The target is a barstar (barnase inhibitor) domain-containing protein from Parabacteroides.

Target sequence: MENIFFVKYPRMYLVEDTFIGYVYKVRDKMDLFLNLSKALVFPNYFGENWDALCEVYRDFDWISNNDIVIIHEDLSLLDEYDLRMYLKIIKITLSFWAGFNDHSVCFIFSEKDKKRIMDVVDLMK

Starting binder sequence: MSAKKLDDPEMDEAITVKSVQIWLAKKRGNLPALRQILEQLEEYIEANPGSEELKELYRELEAYIEEKEQ

Backbone model:
């Protein structure tokens, strides 16, 4: 996948003309929603559930930059079910934006999480 | 920024930033930007000849540019 990178040292990178959302370590599902909301400036109407996340990830109208990079510092404490739900939404999101020019979305994860993430991504085929 | 010898975290950041810049330039069809990135990678490799990660990124980008220029 061209839109997913794994890094040893997640950081708040500077990339010209790009919105950078840095998502600090998450402890569970509700912490994931909180940290995403802060990093990506979700609108006040965001309902803290998976369906709502899928909606905002296919929207991004409040972000003026075309290109969006979402950086996850650490997903190791997110349980297996919630990780699968989130990665399912990421797959839907990347498929959605592949067909449009309004936004492009790229995800950067920690190498610490690579095996857990790739095991799920491979099973979704 | 002039190329220099990079420690492990600095190398990881350089690889990451260049990879994102390549992704953006590919999406925009900007071959001149991709060639500029290739030159920047060459400078990094000269300063860091032991980095197989830089060399692999360079080779992948070079192959992509060659394919698109055909």
């Amino acid at each position: 996948m061209e839109n997913i990178f794994f890094v040893k040292y997640p950081r708040m990178y500077l990339v010209e003309d790009t919105f950078i959302g840095y998502v600090y370590k998450v402890r569970d599902k509700m912490d994931l929603f909180l940290n995403l909301s802060k990093a990506l400036v979700f609108p006040n109407y965001f309902g803290e559930n998976w369906d709502a996340l899928c909606e905002v990830y296919r929207d991004f109208d409040w972000i003026s930059n075309n290109d969006i990079v979402i950086i996850h510092e650490d997903l190791s404490l997110l349980d297996e079910y919630d990780l699968r739900m989130y990665l399912k939404i990421i797959k839907i999101t990347l498929s959605f934006w592949a067909g449009f020019n309004d936004h492009s979305v790229c995800f950067i994860f920690s190498e610490k999480d690579k095996k857990r993430i790739m095991d799920v991504v491979d099973l979704m085929k | 920024m002039s190329a220099k010898k990079l420690d492990d975290p600095e190398m990881d950041e350089a690889i990451t930033v260049k990879s994102v810049q390549i992704w953006l330039a590919k999406k925009r069809g900007n071959l001149p930007a991709l060639r500029q990135i290739l030159e920047q990678l060459e400078e990094y490799i000269e300063a860091n000849p032991g980095s197989e990660e830089l060399k692999e990124l360079y080779r992948e980008l070079e192959a992509y540019i060659e394919e698109k220029e055909q």

Every structure and binding outcome here comes from a computed prediction of the interface, not from a measurement.

## Trial 1: V17→P

The starting binder is the current lead. What does V17→P do in its first helix?

Prediction: Computed binding goes down sharply, and the mutation is dropped. Binder V17 rests against target Y13, whereas the proline variant cannot be placed reliably on the target. Proline lacks the backbone NH that a helix uses for hydrogen bonding, so it probably distorts the helix that faces the target.

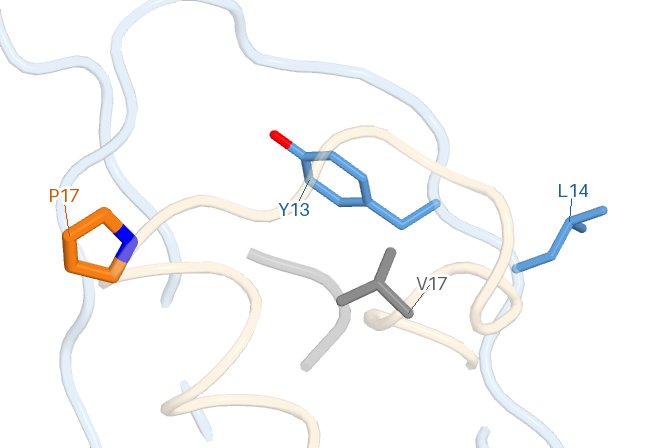
V17→P laid onto the earlier pose, with the old side chain gray, the new one orange, and target Y13 and L14 blue. Here and below, any dashes link polar atoms that lie close in one sampled model; the discussion ignores those that don't recur across predictions.

## Trial 2: A33→K

How does A33→K, in the binder's second helix, fare?

Prediction: Computed binding is essentially unchanged, so A33 stays. The alanine has no lasting contact with the target. Lysine forms a salt bridge with target E16, and binder K27 gains a hydrogen bond to the backbone of target W97. The new charge pair may do little more than repay the cost of shedding water.

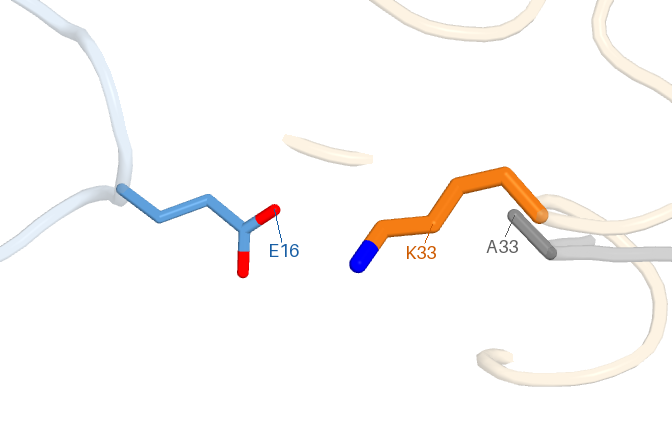
A33→K beside target E16.

## Trial 3: K27→G

What follows from K27→G in the binder's first helix?

Prediction: The variant badly underperforms the current lead in silico and is set aside. Binder K27 lies against target S104, and with glycine no dependable binding arrangement emerges. Glycine both removes the side chain and tends to loosen a helix, and either effect could contribute.

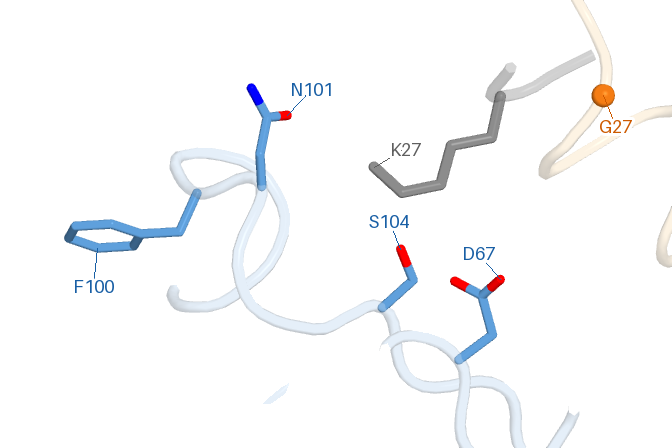
K27→G overlaid on the earlier pose, with target D67, F100, N101 and S104.

## Trial 4: W23→V

What happens when W23→V shrinks a side chain on the binder's first helix?

Prediction: The mutation is predicted to improve binding, and the variant becomes the current lead. Tryptophan contacts target N3, S104, V105 and C106, while valine sits against target F5.

Nearby binder residues adjust: V20 trades target V15 for I108, L24 reaches target C106, and K27 exchanges its packing against target S104 for a hydrogen bond to the backbone of target W97. The smaller nonpolar group may let the helix settle more comfortably against the target's strands.

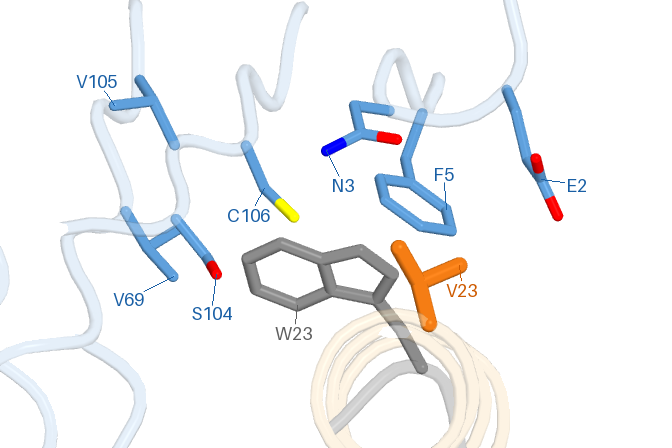
W23→V among target N3, F5, S104, V105 and C106.

## Trial 5: V20→D

How does the current lead respond to V20→D in its first helix?

Prediction: Computed binding falls steeply, so V20 is kept. The valine nestles against target F5 and I108, but the aspartate variant has no trustworthy docked position. Burying a charge against these nonpolar strand residues is probably too costly.

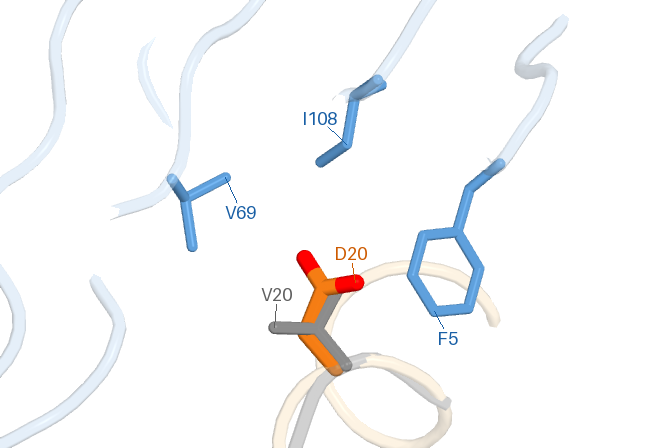
V20→D superimposed on the earlier pose, with target F5, V69 and I108.

## Trial 6: K26→E

What is the effect of K26→E, a charge reversal on the binder's first helix?

Prediction: It is predicted to impair binding severely and is not carried forward. Binder K26 only grazes target E2, and glutamate holds no consistent contact, so the contacts alone do not explain so large a drop. Repulsion from target E2 is one possibility.

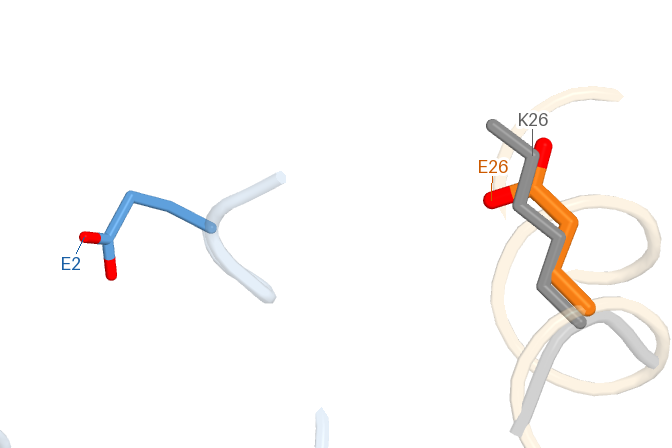
K26→E near target E2.

## Trial 7: P9→Y

What does P9→Y do near the start of the binder's first helix?

Prediction: The variant performs about like the current lead in silico, and P9 remains. Proline and tyrosine both lean on the target's Y9, while binder D12 loses its contact with target V7. An aromatic ring seems to add little beside this target loop.

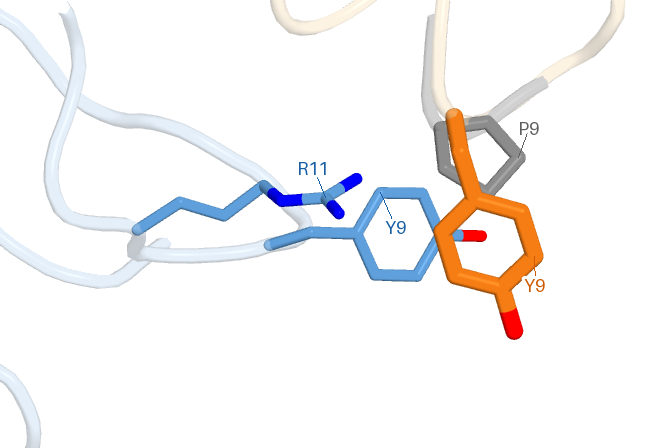
Binder P9→Y with the target's Y9 and R11.

## Trial 8: V23→E

How does V23→E, in the binder's first helix, compare with the current lead?

Prediction: It underperforms in silico, leaving V23 in place. Glutamate still lies against target F5, as valine does, but it brings a carboxylate toward a nonpolar ring. That mismatch is a likely cause, since keeping a contact does not ensure that its chemistry is suitable.

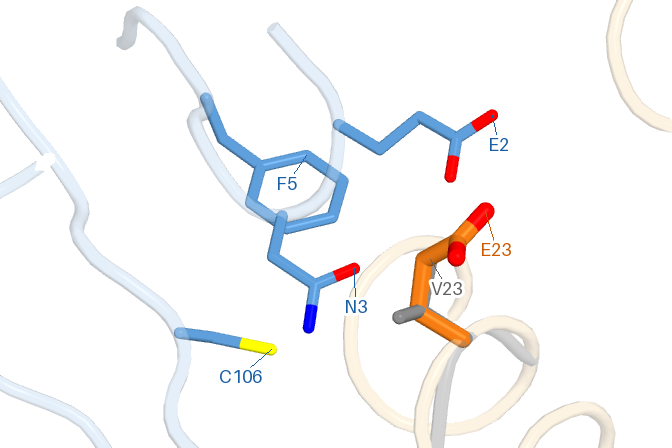
V23→E with target E2, N3, F5 and C106.

## Trial 9: S19→G

What comes of removing a small side chain from the binder's first helix with S19→G?

Prediction: Computed binding holds roughly steady, and S19 is retained. Serine rests on target F5, which glycine only brushes. Meanwhile binder T16, V17 and V23 pick up target I108, V15 and C106, respectively, which may offset the loss.

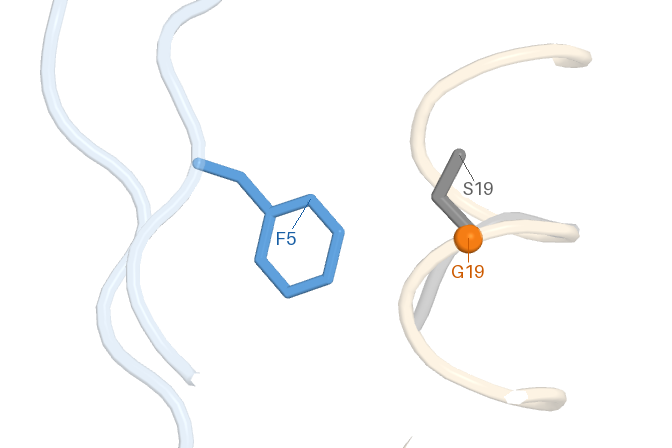
S19→G beside target F5.

## Trial 10: L24→F

What happens when L24→F puts an aromatic ring on the binder's first helix?

Prediction: Computed binding goes up, and this variant, carrying both V23 and F24, becomes the current lead. Leucine contacts target D67 and C106. Phenylalanine keeps these and extends to target V69 and S104.

Elsewhere, binder T16 gains target I108, V17 gains target V15 and V23 gains target C106, while V20 loses target I108. The same gains accompany S19→G without a net benefit, which suggests that the ring's broader coverage of the target's strands makes the difference.

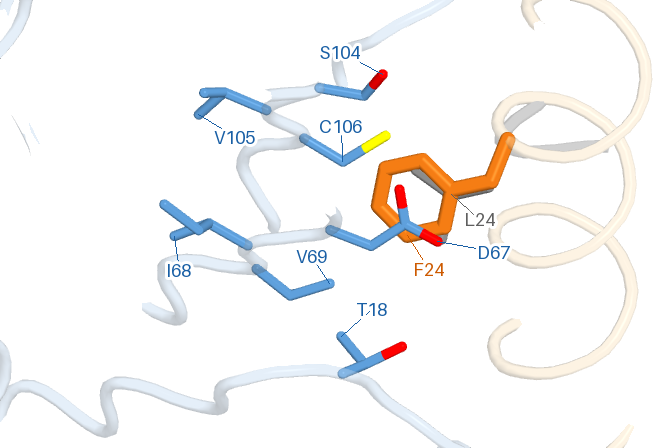
L24→F among target D67, V69, S104 and C106.

## Trial 11: S19→G with F24

Now that the binder carries F24, what does S19→G do?

Prediction: Again there is no clear change in computed binding, and serine stays. Contact with target F5 fades to a light touch, while binder F24 adds target V105. The serine side chain appears dispensable in both backgrounds.

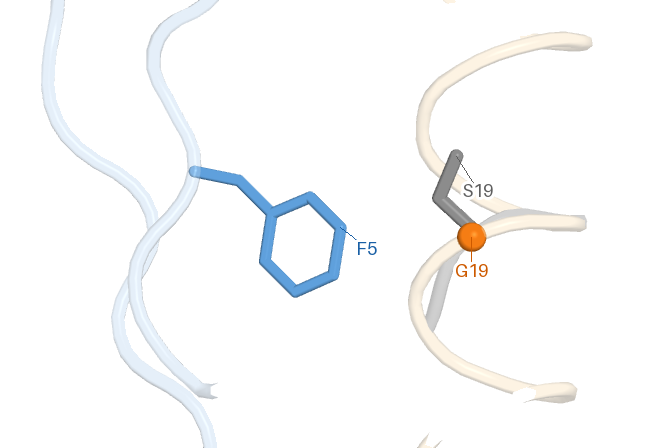
S19→G next to target F5.

## Trial 12: E10→R

How does E10→R, early in the binder's first helix, fare?

Prediction: The variant roughly ties the current lead in silico and is not adopted. Neither side chain engages the target consistently. Binder E13 loses its salt bridge with target R11, which suggests that this pair contributes little.

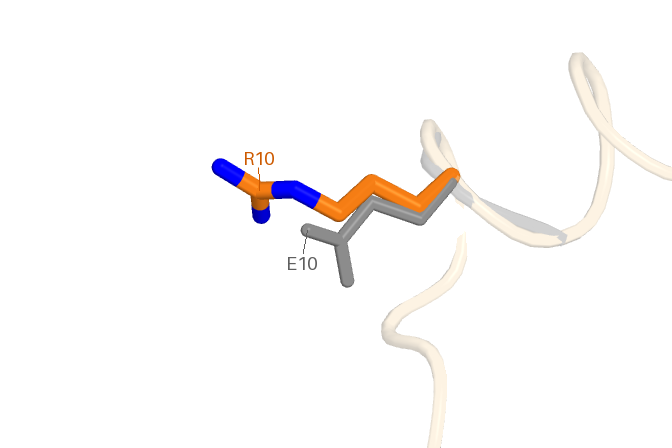
E10→R, with no target residue near enough to be drawn.

## Trial 13: K27→Y

What does K27→Y do late in the binder's first helix?

Prediction: This mutation is predicted to impair binding greatly, so K27 is kept. In the current lead, the lysine hydrogen bonds to target S104 and to the backbone of target W97, F100 and H103. With tyrosine, the modelled complex has no reliable geometry.

Lysine's flexible chain and ammonium tip suit the backbone carbonyls exposed where a target helix runs into a loop. Neither tyrosine nor glycine can supply that chemistry, which plausibly contributes to both losses.

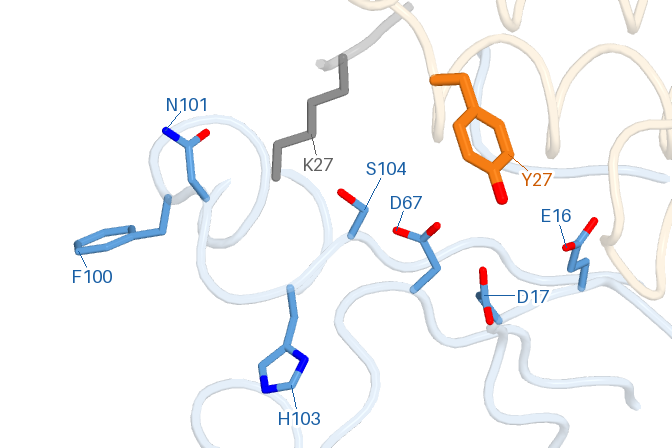
K27→Y laid onto the earlier pose, with target D67, F100, N101, H103 and S104.

## Trial 14: P9→E

What results when P9→E adds a negative charge near the start of the binder's first helix?

Prediction: Computed binding scarcely moves, and the current lead stands. Glutamate keeps proline's contact with target Y9 and forms a salt bridge with target R11. However, binder E13 loses its own bridge to that arginine, and binder D12 loses target V7. One charge pair seems simply to replace another.

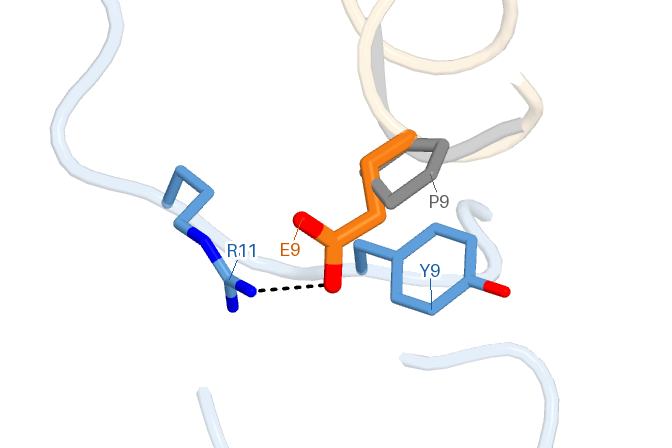
P9→E with target Y9 and R11.

## Trial 15: Q21→M

How does Q21→M, a polar to nonpolar swap in the binder's first helix, perform?

Prediction: It is about level with the current lead in silico, so Q21 remains. Glutamine lies against target V15, whereas methionine only skims it, and binder F24 gains target V105. The added nonpolar surface probably stays too exposed to help.

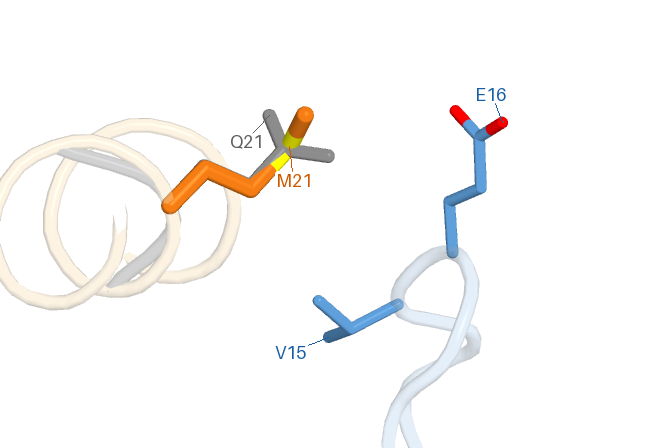
Q21→M near target V15 and E16.

## Trial 16: D8→P

What does D8→P do at the beginning of the binder's first helix?

Prediction: Binding is predicted to stay much the same, and D8 is retained. Aspartate forms a salt bridge with target K8 and both hydrogen bonds to and rests against target Y9. Proline keeps only a glancing contact with that tyrosine, so these polar interactions appear expendable. Proline is also generally easier to accommodate at the start of a helix than in the middle, which may explain the contrast with V17→P.

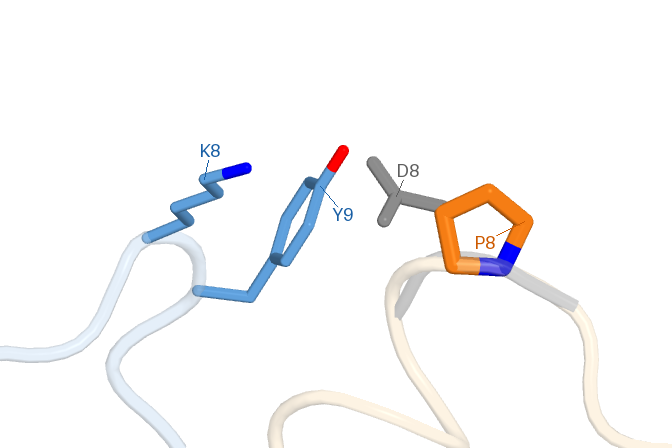
D8→P beside target K8 and Y9.

## Trial 17: E10→N

What follows when E10→N removes a charge from the binder's first helix?

Prediction: No appreciable shift appears in computed binding, and E10 stays. Asparagine makes a hydrogen bond to target R11, where glutamate has no regular partner. As with E10→R and P9→E, altering the contacts of this loop arginine seems to matter little.

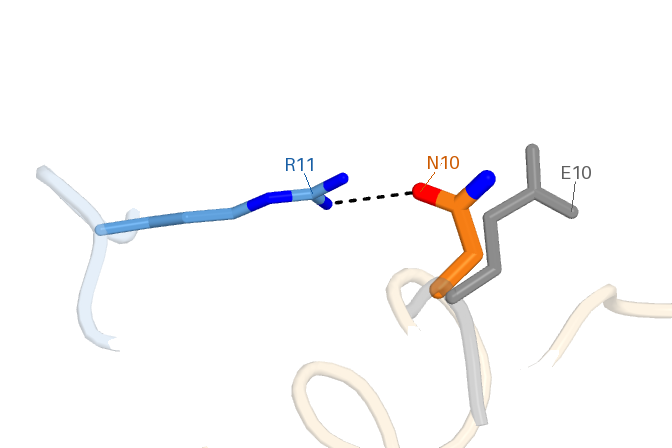
E10→N with target R11.

## Trial 18: V20→F

How does V20→F, in the middle of the binder's first helix, compare?

Prediction: The variant about matches the current lead in silico and does not replace it. Valine contacts target F5, while phenylalanine also reaches target Y13, V15, V69, C106 and I108. The backbone of binder P9 gains a hydrogen bond to target R11, and binder F24 adds target V105.

In exchange, binder D8 loses its salt bridge with target K8 and its hydrogen bond to target Y9, and binder V23 loses target F5. The ring suits this nonpolar surface, but making room for it may shift the helix enough to cancel the gain.

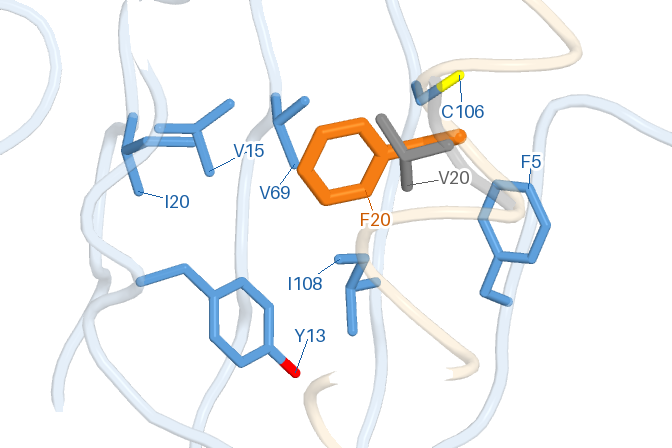
V20→F among target F5, Y13, V15, V69, C106 and I108.

## What this target wants

The best design overall carries W23→V and L24→F. It outperforms the starting binder in silico, and its interface is predicted with confidence.

Final binder sequence: MSAKKLDDPEMDEAITVKSVQIVFAKKRGNLPALRQILEQLEEYIEANPGSEELKELYRELEAYIEEKEQ

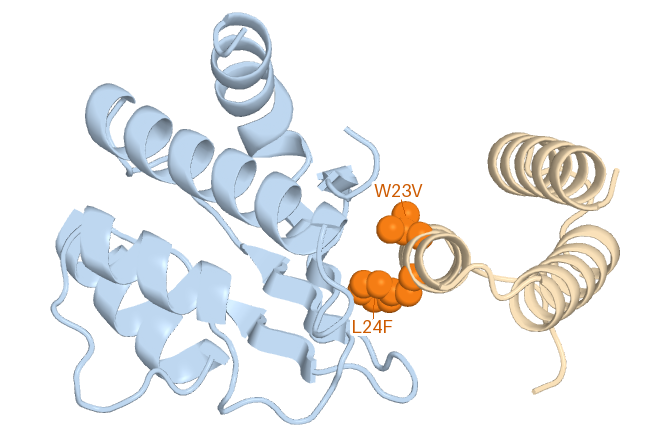
The whole final complex, with the target pale blue, the binder pale orange, and the side chains changed by W23→V and L24→F as orange spheres.

The predictions favor an unbroken first helix that lays a nonpolar face across the target's strands, around F5, V69, C106 and I108. On the binder, position 23 does best with a compact nonpolar side chain, valine being preferred to tryptophan or glutamate. Position 24 favors phenylalanine over leucine, and position 20 accepts either valine or phenylalanine. Binder T16 and V17 extend this face toward target Y13.

The predictions also favor lysine at binder position 27, where it hydrogen bonds to the target's backbone, and lysine over glutamate at position 26, for less clear reasons. Binder positions 8, 9, 10, 19, 21 and 33 tolerate the mutations tried, and extra polar contacts at the rim bring no clear computed gain.

The binder changes to avoid, according to the predictions, are proline at position 17, a negative charge at 20, 23 or 26, and the loss of lysine at 27.